# Mutational analysis of a nanobody against a halobacterial output domain-containing protein

The target is a halobacterial output domain-containing protein from the Rhizobium/Agrobacterium group.

Target sequence: MINPREQVISCFNERGSVVTIIKAMRKPDPDAVDEAPLTVIYYTVDGYLVELLPDGNFEIVLTREKLTRAK

Starting nanobody, numbered sequentially rather than by an antibody scheme: QVQLQQSGGGLVQAGGSLRLSCAASGRTSSILMSGWFRQAPGKEREFVGGINFLVNIITYADSVRGRFTISRDDAKATVYLQMNSLKPEDTAVYYCATIAYVLEGGKYVYKKIWGQGTQVTVSS

All structures, and all effects of mutations on binding, are computed rather than measured.

## CDR1 and CDR2

The first mutant, S29Y/G35L/N52S, alters CDR1 and CDR2 residues whose contacts are unknown, because the starting binder cannot be placed reliably on the target. In this model, it appears to bind worse than the start. Its placement is also uncertain, so no contact explains the result, and the start remains the running best.

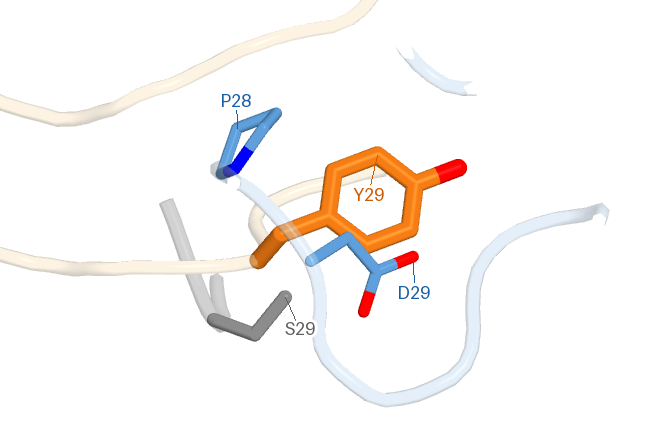
S29Y near target P28 and D29, with the old binder laid onto the new pose (old side chain gray, new one orange, target residues blue). Only one of the repeated predictions is pictured each time, with dashes for its possible hydrogen bonds; a bond that most other predictions lack is treated as absent in the text.

L32D replaces a CDR1 leucine that likewise has no assignable contacts. The predicted consequence for complex formation is a gain, and the mutant becomes the running best. It has a defined pose in which D32 forms a salt bridge with target R26, a charge pair that plausibly anchors CDR1.

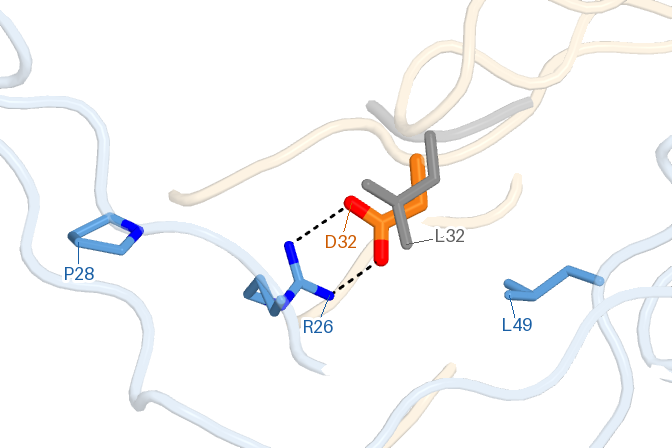
L32D with target R26, P28 and L49.

## CDR3 and the target loop around P37

Y108G removes a CDR3 tyrosine that hydrogen-bonds to the backbone of target E35 and rests against target P37. Given this mutation, the binder is expected to bind worse, and the running best stands. G108 makes no lasting contact, and binder F47 leaves target L62. These uncompensated losses probably account for the decline.

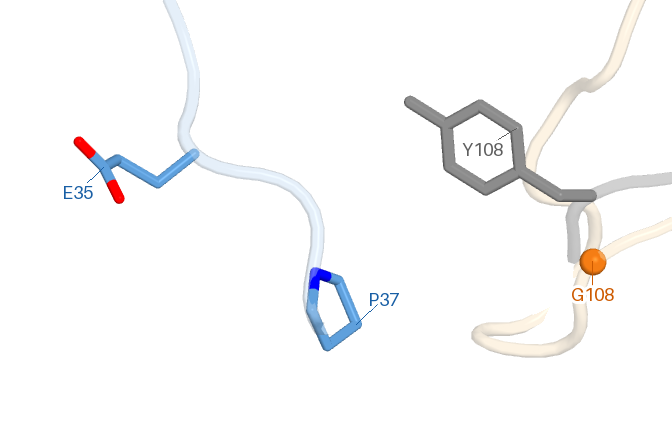
Y108G with target E35 and P37.

F53L/Y101N/Y108G combines the same truncation with mutations of F53, which has no stable contact, and Y101, which lies against target R26 and A36. Computed affinity rises sharply, and all three mutations are carried forward. L53 remains unengaged and G108 only grazes target P37 and L38, while N101 contacts target A36 and L38 and hydrogen-bonds to the L38 backbone. Binder S29 gains a backbone hydrogen bond to target R26, and binder I57 and I99 reach target D46 and L49, respectively. Smaller residues at 101 and 108 may together let CDR3 settle against the target loop, although this mutant isolates neither.

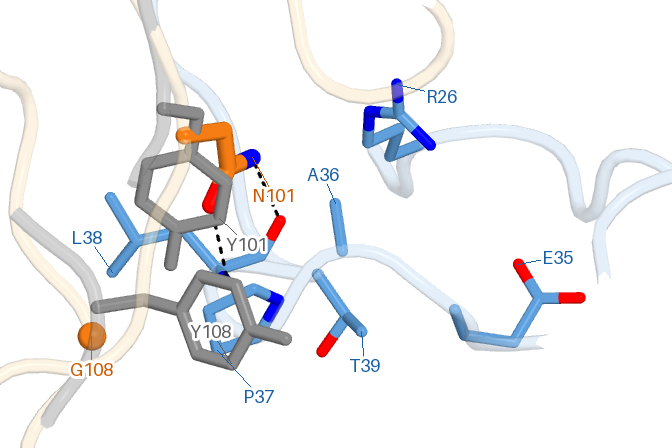
Y101N and Y108G with target R26 and the stretch from E35 to T39.

## Target R26 and its surroundings

D32A/L103K/K112V replaces residues that, respectively, pair with target R26, cover target P37 and hydrogen-bond to the backbone of target L62. The combination greatly weakens predicted binding and is discarded. A32 and V112 touch the target only lightly, K103 has no stable partner, and the pose shifts, with binder S29 and L54 also leaving target R26. Loss of the salt bridge may contribute, but the mutations cannot be separated.

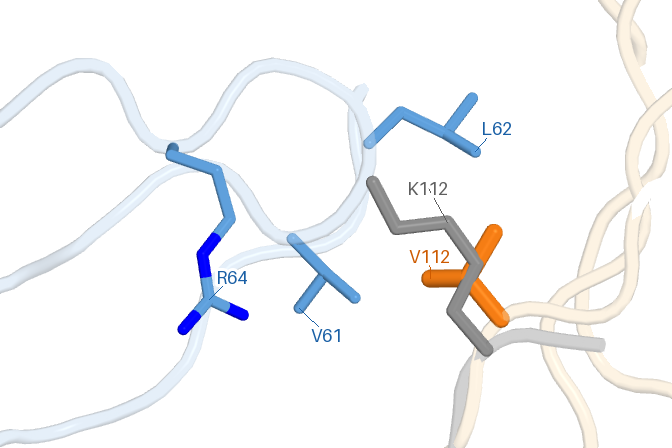
K112V with target V61, L62 and R64.

L54S shortens a CDR2 leucine that sits against target R26 and I41. In silico, it looks like a step down from the running best. Serine merely brushes these residues and target K27. Binder R27 gains a salt bridge with target D34, but this apparently does not make up for the lost nonpolar packing.

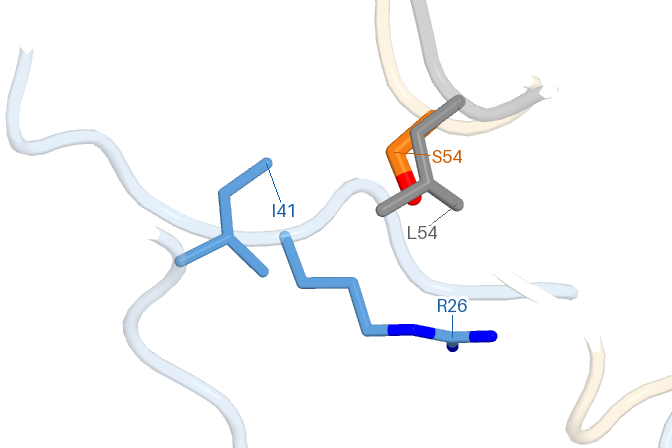
L54S with target R26 and I41.

G108K puts a long cationic side chain where glycine skims target P37 and L38. In the model, this leaves the binder far worse at binding than the running best. K108 hydrogen-bonds to target T39 but lies near the like charge of target R26, and the hydrogen bonds made by binder S29 and N101 disappear. Both repulsion and crowding are plausible causes.

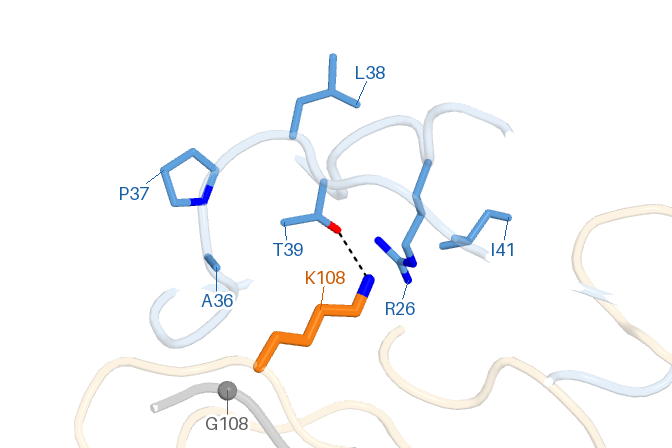
G108K with target R26, P37, L38 and T39.

D32N exchanges the aspartate paired with target R26 for a neutral residue of similar shape. The computed consequence is a large loss of binding, so aspartate stays. N32 has only glancing contacts with target P28 and L49, and binder S29 and L54 both release target R26. Because size is nearly unchanged, the negative charge appears to be what organizes this region.

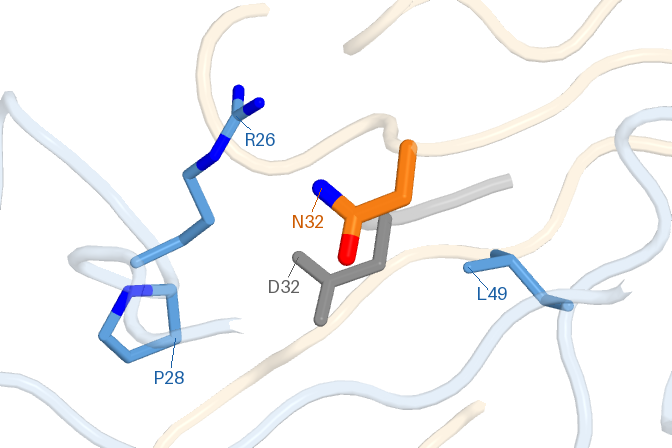
D32N with target R26, P28 and L49.

G108Y restores the original tyrosine in place of the glycine lying lightly against target P37 and L38. With it, the binder is expected to bind far worse, and glycine is retained. Y108 presses against target A36 and T39, while binder N101 loses target A36 and its hydrogen bond to target L38. Tyrosine is preferred to glycine in the earlier F53/Y101 background, so the preference depends on context: bulk at 108 probably interferes with the seating of N101.

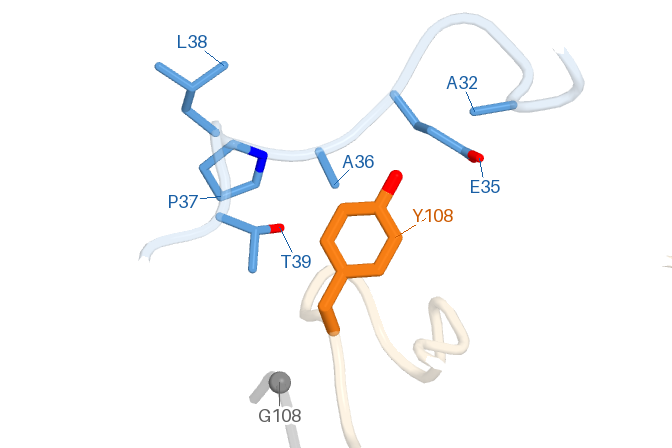
G108Y with target A36, P37, L38 and T39.

## The hydrophobic patch at target L49, V61 and L62

Y110W enlarges a CDR3 aromatic residue that contacts target L38, L49 and V61. It lowers predicted affinity and is not kept. Tryptophan additionally reaches target I41 and E51, but binder N101 loses target A36, and binder S30 replaces S29 in hydrogen bonding to target R26. The larger ring may widen its own footprint at the expense of neighboring contacts.

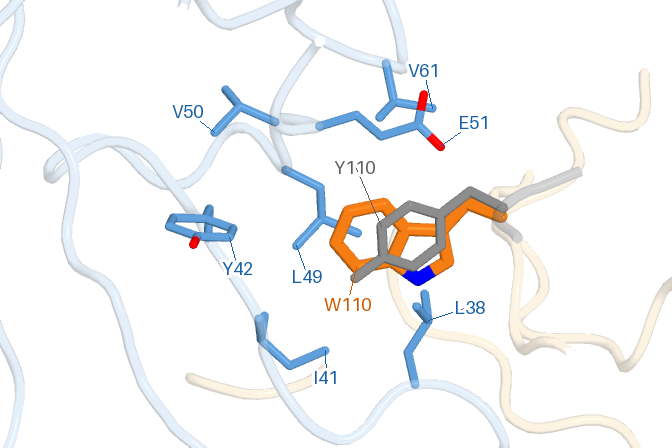
Y110W with target L38, I41, L49, E51 and V61.

I99V trims a carbon from a CDR3 residue nestled against target L49, V61 and L62. It leaves modelled binding about unchanged, and the running best keeps isoleucine. Valine contacts the same residues, suggesting that the extra carbon is dispensable.

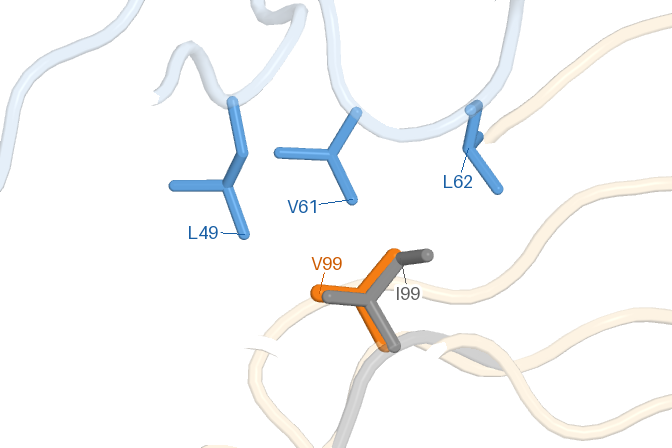
I99V with target L49, V61 and L62.

D32Y/N56D/K112V alters the partner of target R26, an unengaged CDR2 asparagine, and the lysine bonded to the backbone of target L62. In silico, it looks like a major downgrade and is dropped. Y32 lies against target L49, D56 finds no stable partner, and V112 makes only marginal contact. Binder S29 and N101 lose their hydrogen bonds. The result fits a need for negative charge at 32, without isolating it.

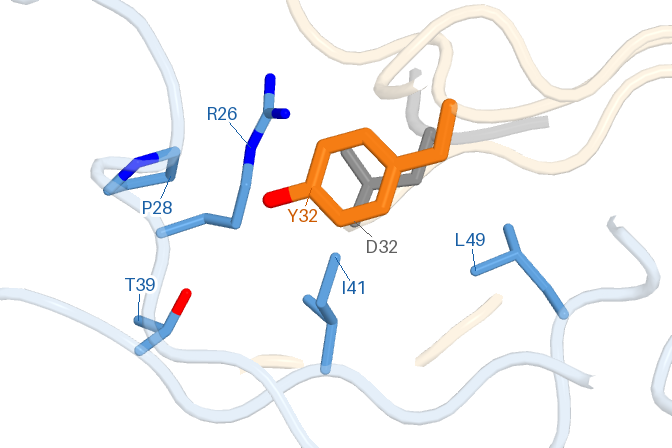
D32Y with target R26, P28 and L49.

I57L/N101L/Y110N changes I57, which contacts target D46 and G47, N101, which bonds to target L38, and Y110, which covers target L38, L49 and V61. In this model, the mutant appears to bind far worse than the running best. No reliable pose emerges, so contacts cannot explain the loss. Chemically, leucine cannot form a side-chain hydrogen bond, and asparagine offers little of tyrosine's packing surface.

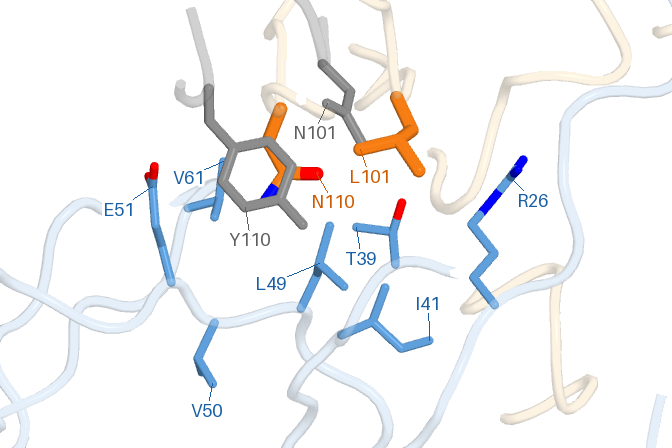
N101L and Y110N with target R26, T39, L49 and V61.

S34T/I99V/K112V alters residues around target L62: S34 grazes it, I99 contacts it along with target L49 and V61, and K112 hydrogen-bonds to its backbone. The predicted effect on complex formation is a gain, making this the running best. T34 has no persistent contact, V99 preserves the existing packing, and V112 rests against target L62. Nonpolar contact at 112 may suit this patch, and the earlier mutants containing K112V also lack D32, which could mask a benefit. I99V alone is neutral, but S34T and K112V are not separated.

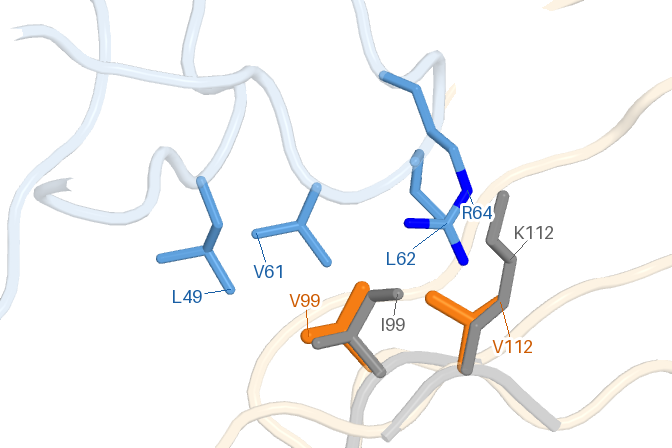
I99V and K112V with target L49, V61, L62 and R64.

## CDR1 and CDR3 at target L38 and L49

N101D adds a negative charge to the residue that contacts target A36 and hydrogen-bonds to the backbone of target L38. The mutant is expected to bind about as well as the running best, which keeps asparagine. D101 preserves these contacts and adds a salt bridge with target R26. Binder T28 and S30 gain backbone hydrogen bonds with target E35, while binder S29 loses its bond. The cost of desolvating a carboxylate may offset the additions.

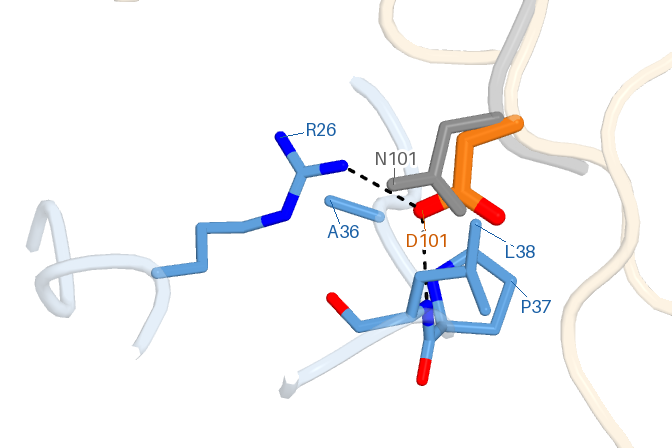
N101D with target R26, A36, P37 and L38.

M33E/G108Y/V109I replaces a methionine lying across target Y48, L49 and L62, together with CDR3 residues that skim target L38. Computed affinity falls, and the mutant is set aside. E33 keeps the packing and hydrogen-bonds to the backbone of target L49, Y108 bonds to that of target A36, and I109 grazes target E51. Binder N101 again loses its hydrogen bond, consistent with crowding by Y108, although a charge on the nonpolar patch could also be costly.

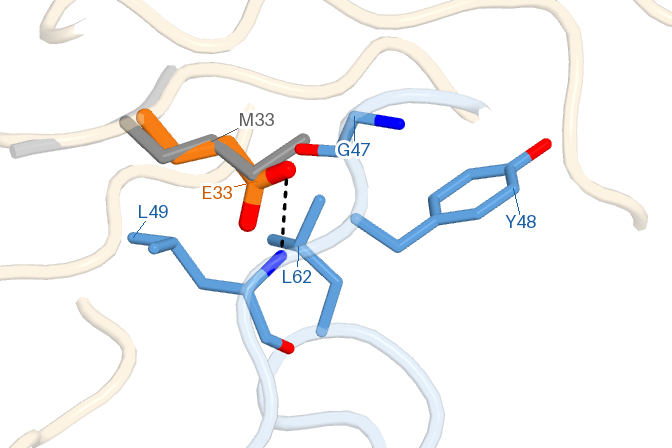
M33E with target G47, Y48, L49 and L62.

D32A/G35N/N101R replaces the aspartate paired with target R26, a glycine just touching target L62, and the asparagine bonded to target L38. It strongly weakens predicted binding relative to the running best. A32 scarcely reaches target L49, N35 contacts target L62, and R101 hydrogen-bonds to the backbone of target A36. Binder M33 and T59 lose target L62 and Y48, respectively. Removing an acid and adding a base near target R26 is probably unfavorable, though no single mutation can be blamed.

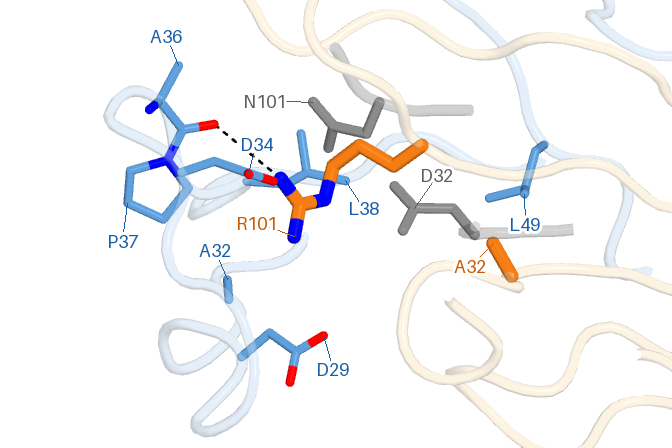
N101R and D32A with target D34, A36, L38 and L49.

## The complete interface

The best design overall carries L32D/S34T/F53L/I99V/Y101N/Y108G/K112V. It has a confidently modelled interface and is predicted to bind far better than the start.

Final sequence: QVQLQQSGGGLVQAGGSLRLSCAASGRTSSIDMTGWFRQAPGKEREFVGGINLLVNIITYADSVRGRFTISRDDAKATVYLQMNSLKPEDTAVYYCATVANVLEGGKGVYKVIWGQGTQVTVSS

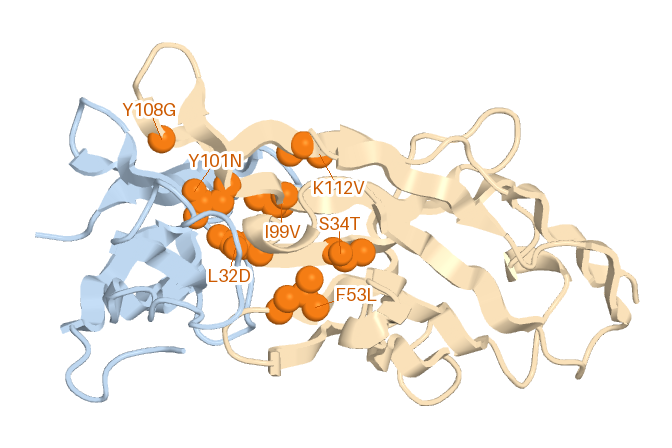
The final complex, with the target pale blue, the binder pale orange, and side chains that differ from the start as orange spheres.

The predictions favor a binder that meets target R26 with aspartate at 32 and flanks it with leucine at 54. Against the target loop from A36 to L38, they favor a compact hydrogen-bonding residue at 101, asparagine or aspartate, accompanied by glycine at 108. Binder L103 covers target P37. The patch formed by target Y48, L49, V61 and L62 suits largely nonpolar side chains: methionine at 33, valine or isoleucine at 99, tyrosine at 110 and possibly valine at 112, supported by framework F37 and F47.

The predictions disfavor removing the charge at 32, shortening 54 to serine, enlarging 110 to tryptophan, or placing a bulky or cationic residue at 108 alongside N101. Added contacts tend to bring no predicted benefit when they displace existing ones at target R26 and the L38 loop.